Designing a nanobody against the phospholipase D1 PX domain

A phenylalanine projects from a helix in the PX domain of human phospholipase D1, and the starting nanobody surrounds it with framework and loop side chains. All structures and effects here come from computation, not from experiment.

Target: IKAQVLEVERFTSTTRVPSINLYTIELTHGEFKWQVKRKFKHFQEFHRELLKYKAFIRIPIPTRRHTFRRQNVREEPREMPSLPRSSENMIREEQFLGRRKQLEDYLTKILKMPMYRNYHATTEFLDISQLS

Starting nanobody: QVQLVESGGGLVQPGGSLRLSCAASGREAHLFSKLILAWFRQAPGQGLEAVATISASGGSTYYADSVKGRFTISRDNSKNTLYLQMNSLRAEDTAVYYCAARDASSPYGVYWGQGTLVTVSS

In silico complex, binder last:
């Protein structure tokens, strides 16, 4: 599965809420293509779900007779890619291309790692279940 | 997929006690007895800490050193419920407490609750 961040749309709220950027993500798997629209907040929530998943699979699992086995994490890619730290309301329009690329690179790294690609938070975030 | 909902959080004085519950529900709730269960917590500005874990049978438990002797994890498979008894609470126990479950038969079978806030303050 390949992900591209095709565009960003900025919406200015009439409330006191900062401007909202909406990212269009195109996914390709074989002959199938689909799109999802996500705010940066949704990327942050997704990232947090992946960090929770990583945290549980890395703790020692109790076994019978009070022994513990540590999950072997050396078989998987170890480093979680980071999200950009810049606030969304501080991103100027001339920086949109760079922001799209940062988010695209993030998704590309996630999708290269089977442990994250196949996790339910990923399939929900990218609507991968629509291939079924 | 298993839905987990925590309850029992609240405000308590140092030295006090609370009992947290985590109920499993959904179409796959019957899988509860096969799950490894855990409590995690996250204090403000801190990362996630594994507090306690319990095997599917309930025969094996693990506790973080910071809570040993004060906290007790238990499960009731007939009620699809996980518990955390917290005694002798301290200010440093203040955190959002999360229920988590893992299906050891699947590398991707990890489920999380939404969390319940525990505040220990005088």
């Amino acid at each position: 599965i390949k992900a591209q961040v095709l565009e960003v749309e900025r919406f200015t709220s009439t409330t006191r809420v900062p401007s909202i950027n909406l990212y269009t993500i195109e996914l390709t798997h074989g002959e199938f293509k689909w799109q999802v629209k996500r705010k940066f907040k949704h990327f942050q929530e997704f990232h947090r779900e992946l960090l929770k998943y990583k945290a549980f699979i890395r703790i020692p699992i109790p076994t019978r007779r009070h022994t513990f086995r540590r999950q072997n994490v050396r078989e998987e890619p170890r480093e979680m890619p980071s999200l950009p730290r810049s606030s969304e309301n501080m991103i100027r329009e001339e920086q949109f291309l760079g922001r799209r690329k940062q988010l695209e690179d993030y998704l590309t790294k996630i999708l290269k790692m089977p442990m994250y690609r196949n996790y339910h938070a990923t399939t929900e975030f990218l609507d991968i279940s629509q291939l079924s | 997929q298993v839905q987990l909902v925590e309850s029992g959080g609240g405000l308590v004085q140092p030295g006090g006690s609370l009992r947290l519950s985590c109920a499993a529900s959904g179409r796959e709730a019957h899988l509860f007895s096969k799950l490894i269960l855990a409590w995690f917590r996250q204090a403000p500005g801190q990362g996630l800490e594994a507090v306690a874990t319990i095997s599917a049978s309930g025969g094996s438990t693990y506790y973080a050193d910071s809570v040993k002797g004060r906290f007790t994890i238990s499960r009731d498979n007939s009620k699809n419920t996980l518990y955390l008894q917290m005694n002798s609470l301290r200010a440093e126990d203040t955190a959002v407490y999360y229920c988590a479950a893992r299906d050891a038969s699947s590398p991707y079978g990890v489920y999380w609750g939404q969390g319940t806030l525990v505040t220990v303050s005088s």

That target residue is Phe56. Numbering runs sequentially along each chain rather than by an antibody scheme, and every substitution is in the binder.

1. What happens on changing isoleucine 36 to valine, alanine 100 to tryptophan and arginine 102 to phenylalanine? Ile36 touches target Ile61, Ala100 target Phe56, and Arg102 target Phe56, Ile57 and Gln71. The variant greatly underperforms the starting design in silico. It has no reliable placement, perhaps because tryptophan crowds Phe56.

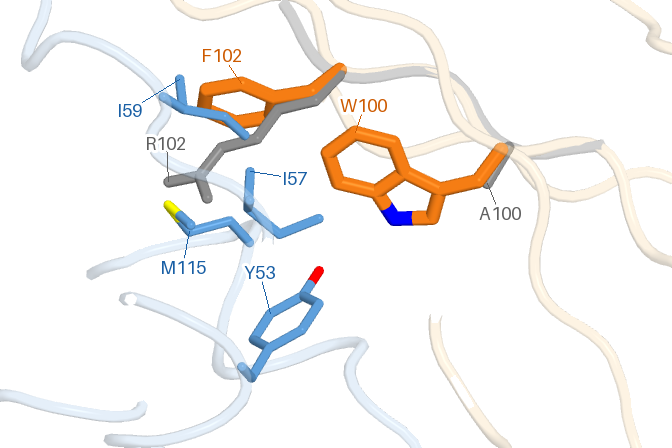
Arginine 102 to phenylalanine and alanine 100 to tryptophan, with the old binder overlaid on the new pose, old side chains gray, new ones orange, and target Tyr53, Ile57 and Ile59 blue. Only one of the repeated predictions is pictured each time, with dashes for its possible hydrogen bonds; the description keeps to bonds found in a majority of the models.

2. What about alanine 29 to valine, arginine 102 to alanine and aspartate 103 to leucine, of which only the arginine steadily touches the target? The modelled interface deteriorates. Ala102 meets target Phe56 and Phe68, but the binder shifts, losing contacts with target Lys52 and Met115.

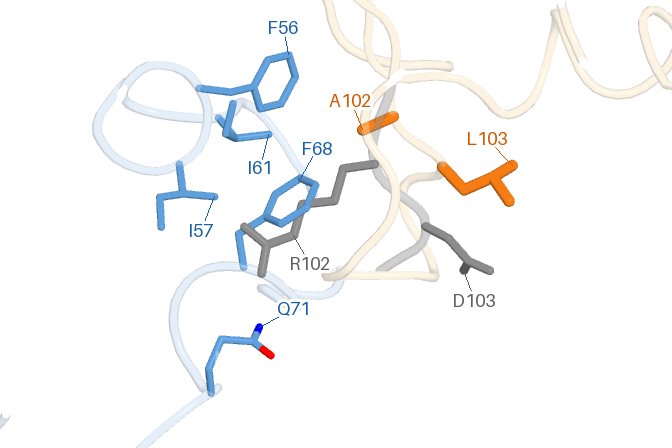
Arginine 102 to alanine and aspartate 103 to leucine, with target Phe56 and Phe68.

3. What does arginine 102 to alanine do alone? It too underperforms in silico. No dependable pose emerges, suggesting that arginine's long reach to target Ile57 and Gln71 helps seat the starting design.

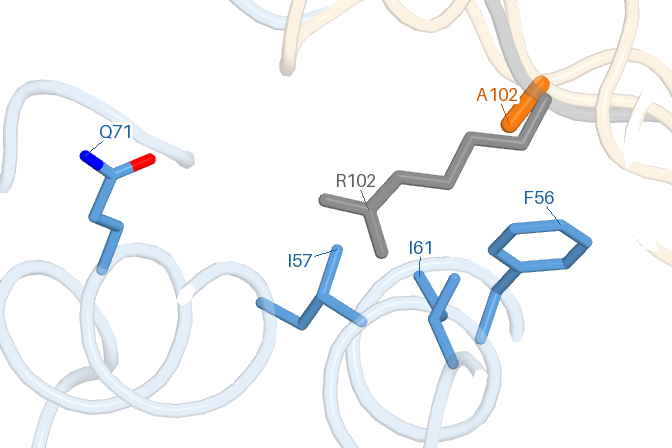
Arginine 102 to alanine, with target Phe56, Ile57 and Gln71.

4. How do isoleucine 36 to phenylalanine, proline 107 to glutamate and valine 110 to aspartate fare? Pro107's backbone hydrogen-bonds to target Tyr53, while Val110 covers target Tyr53 and Phe56 and bonds through its backbone to Tyr119 and His120. The modelled interface deteriorates. Phe36 trades target Ile61 for Phe56 and Ile59, and those bonds vanish as the binder moves. Carboxylates may suit this aromatic patch poorly.

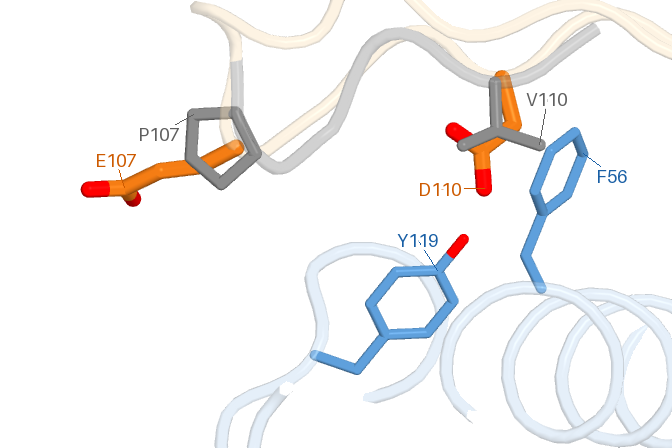
Valine 110 to aspartate and proline 107 to glutamate, old binder overlaid on the new pose, with target Phe56 and Tyr119.

5. What follows from alanine 56 to proline, arginine 102 to glycine and proline 107 to isoleucine? Binder Ala56 has no steady partner, while the other two sit against the target's Tyr53–Ile57 stretch. This variant outperforms the start in silico and becomes the best design so far. Ile107 keeps the backbone bond and adds packing against target Asn72 and Val73, whereas Pro56 and Gly102 only graze the target. The added packing may outweigh the missing arginine, though no substitution is isolated.

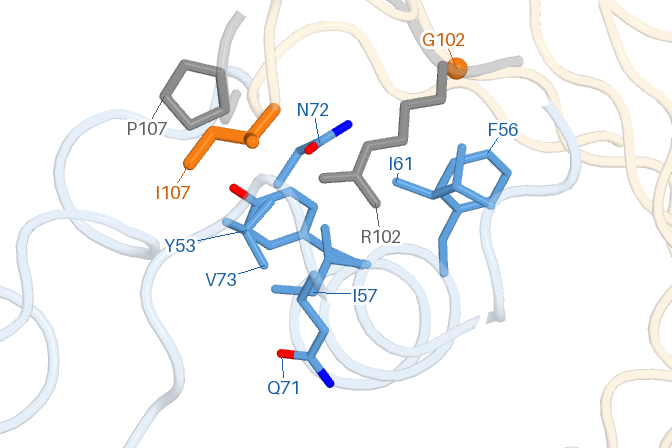
Proline 107 to isoleucine and arginine 102 to glycine, with target Tyr53, Phe56, Asn72 and Val73.

6. What comes of valine 110 to asparagine, where valine lies against target Tyr53 and Phe56? The modelled interface holds about level, and valine stays. Asn110 retains only Phe56, but in the shifted pose the backbone of binder Ala104 bonds to target Gln71, which may help compensate.

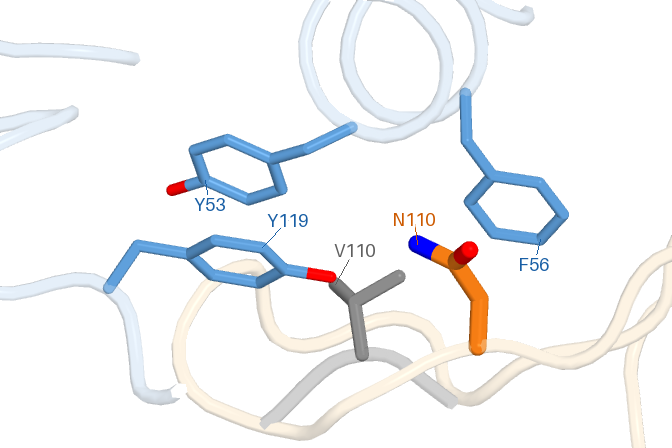
Valine 110 to asparagine, with target Tyr53, Phe56 and Tyr119.

7. How does the design respond to serine 60 to methionine, alanine 100 to valine and tyrosine 111 to aspartate? Ser60 bonds to the backbone of target Pro62, Ala100 touches target Phe56, and Tyr111 brushes target His120. The modelled interface deteriorates sharply. Met60 reaches target His66, Thr67 and Phe68, while binder Phe40 leaves Phe56. Methionine cannot replace serine's hydroxyl, which may contribute to the displacement.

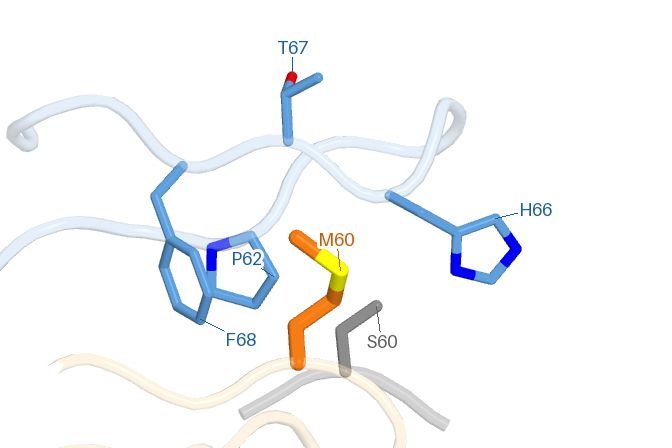
Serine 60 to methionine, with target Pro62, His66, Thr67 and Phe68.

8. What about tyrosine 62 to isoleucine, alanine 101 to aspartate and valine 110 to arginine? Tyr62 rests on target Pro60, Ala101 grazes target Phe56, and Val110 covers target Tyr53 and Phe56. The variant underperforms by a wide margin in silico. Its placement is uncertain, so the cost of burying charges near Phe56 is only a possible explanation.

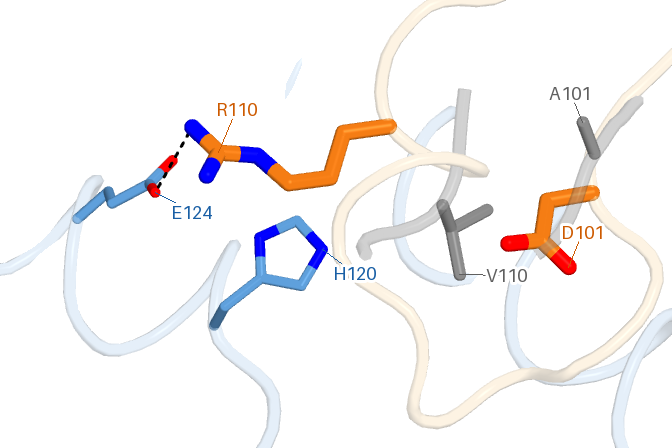
Valine 110 to arginine and alanine 101 to aspartate, old binder overlaid on the new pose, with target His120 and Glu124.

9. What results from threonine 61 to phenylalanine, tyrosine 62 to tryptophan and isoleucine 107 to leucine? Thr61 skims target Pro62 and Phe68, Tyr62 meets target Pro60, and Ile107 engages target Tyr53, Asn72 and Val73. The modelled interface deteriorates. Leu107 moves to target Asn118 and His120, while binder Tyr108 loses Met115 and Asn118, suggesting that CDR3 slides out of place.

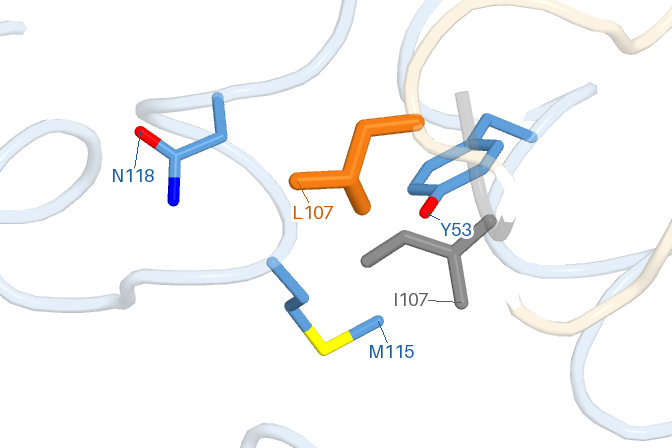
Isoleucine 107 to leucine, old binder overlaid on the new pose, with target Tyr53, Met115 and Asn118.

10. What does glycine 109 to isoleucine do at a CDR3 position with no steady contact? The modelled interface improves slightly, and the substitution is kept. Ile109 leans on target His120, and binder Tyr108 gains packing with target Tyr119 and a backbone bond to His120. Val110 loses its bond to Tyr119, which may limit the benefit.

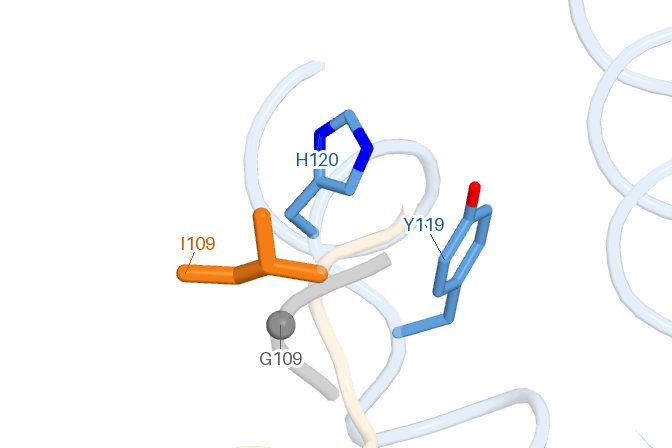
Glycine 109 to isoleucine, with target Tyr119 and His120.

11. How do threonine 53 to valine, isoleucine 107 to asparagine and tyrosine 108 to phenylalanine compare? Thr53 engages target Ile59 and Pro60, Ile107 target Tyr53 and Phe68, and Tyr108 target Met115 and Asn118 through His120. This step roughly ties the best design so far in silico and is set aside. Val53 loses the Pro60 hydrogen bond and Phe108 keeps only Asn118 and Tyr119, losses perhaps offset by Asn107 bonding to target Asn72.

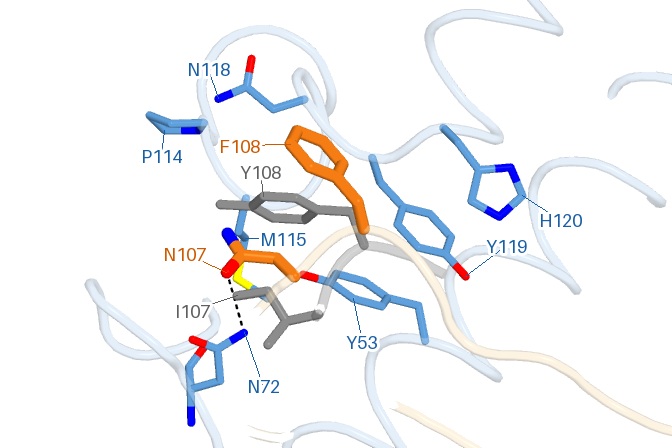
Tyrosine 108 to phenylalanine and isoleucine 107 to asparagine, with target Tyr53, Asn72, Asn118 and Tyr119.

12. What happens with glycine 58 to aspartate, glycine 59 to aspartate and glycine 102 to arginine? The CDR2 glycines lack steady contacts, and Gly102 just brushes target Phe56. The variant outperforms in silico, and all three substitutions carry forward. Asp58 lies against target Arg64 and bonds to its backbone, Asp59 stays free, and Arg102 covers Phe56 and bonds to target Gln71. Either loop could supply the gain, although step 3 supports a role for arginine.

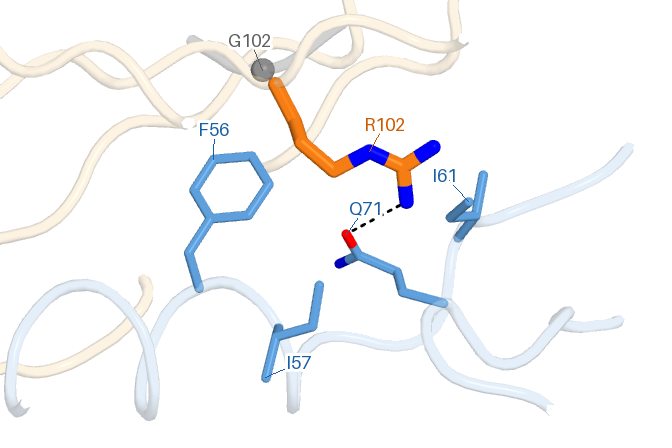
Glycine 102 to arginine, with target Phe56, Ile57 and Gln71.

13. What is the effect of serine 60 to tyrosine? Serine now nestles against target Pro62 and Thr63 and bonds to the backbone of Thr63 and Arg64. The modelled interface deteriorates severely. Tyr60 touches target Pro62 and Phe68 without those bonds, and binder Ser55 and Asp58 lose theirs too. The ring probably wedges CDR2 away from the target backbone.

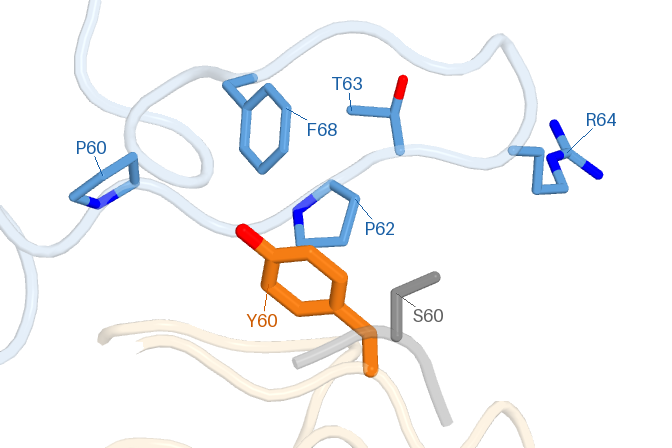
Serine 60 to tyrosine, with target Pro62, Thr63, Arg64 and Phe68.

14. And alanine 38 to isoleucine, where alanine lightly touches target Phe56 and Ile59? The variant heavily underperforms in silico. No trustworthy pose is found, plausibly because a branched side chain takes space that Phe56 needs.

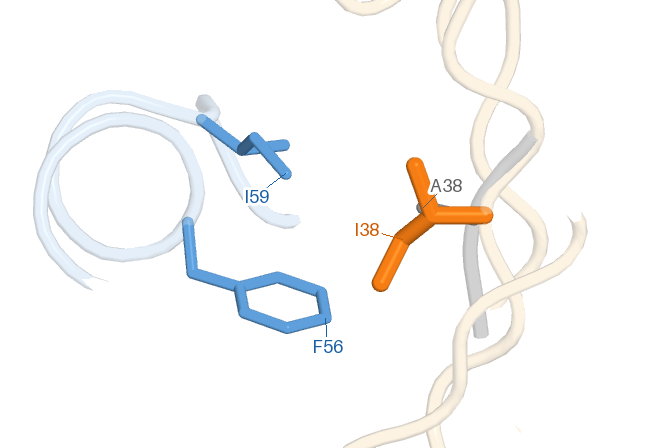
Alanine 38 to isoleucine, with target Phe56 and Ile59.

15. What comes of serine 60 to methionine, isoleucine 107 to tyrosine and tyrosine 108 to threonine? Ser60 holds the target's Pro62–Arg64 stretch, Ile107 meets target Tyr53, Ile57 and Asn72, and Tyr108 target Met115 and Asn118 through His120. The modelled interface deteriorates greatly. The new contacts cannot be read reliably, but disturbing both loops may remove too much support.

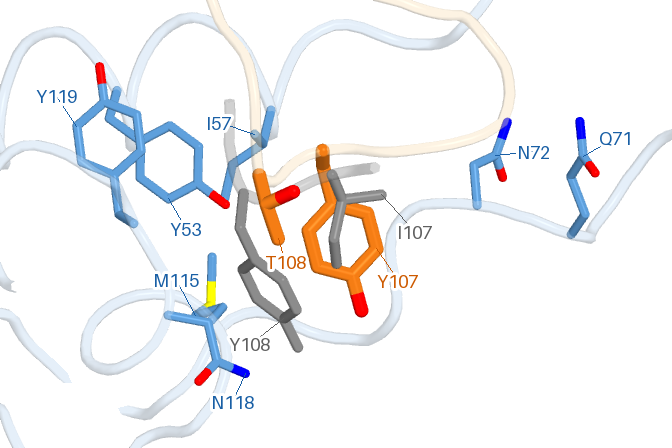
Tyrosine 108 to threonine and isoleucine 107 to tyrosine, with target Tyr53, Asn72, Met115 and Tyr119.

The best design overall comes from step 12. It carries Pro56, Asp58, Asp59, Ile107 and Ile109, with the original Arg102 restored. It far outperforms the start in silico, with moderate confidence in its predicted interface.

Final nanobody: QVQLVESGGGLVQPGGSLRLSCAASGREAHLFSKLILAWFRQAPGQGLEAVATISPSDDSTYYADSVKGRFTISRDNSKNTLYLQMNSLRAEDTAVYYCAARDASSIYIVYWGQGTLVTVSS

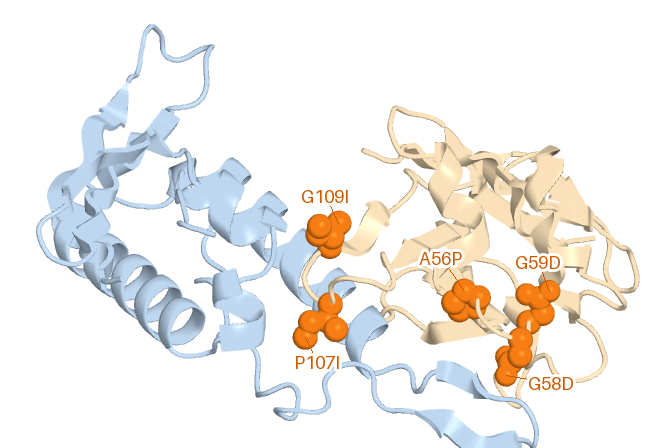
The final complex, with the target pale blue, the binder pale orange and side chains that differ from the start as orange spheres.

The predictions favor a hydrophobic cradle for target Phe56, built from binder Ile36, Phe40, Ala100, Val110 and Trp112, with Arg102 reaching across to target Gln71. In CDR2 they favor compact polar side chains, Ser55, Asp58 and especially Ser60, that bond to the target backbone from Pro62 to Arg64. In CDR3 they favor isoleucine at 107, an aromatic ring at 108 beside target Asn118 and Tyr119 and, slightly, isoleucine at 109, though variants with asparagine at 107 or 110 hold level. They argue against bulk at binder positions 38 and 60 and, less certainly because the substitutions come in groups, against bulk at 100 or charge at 101, 107 and 110.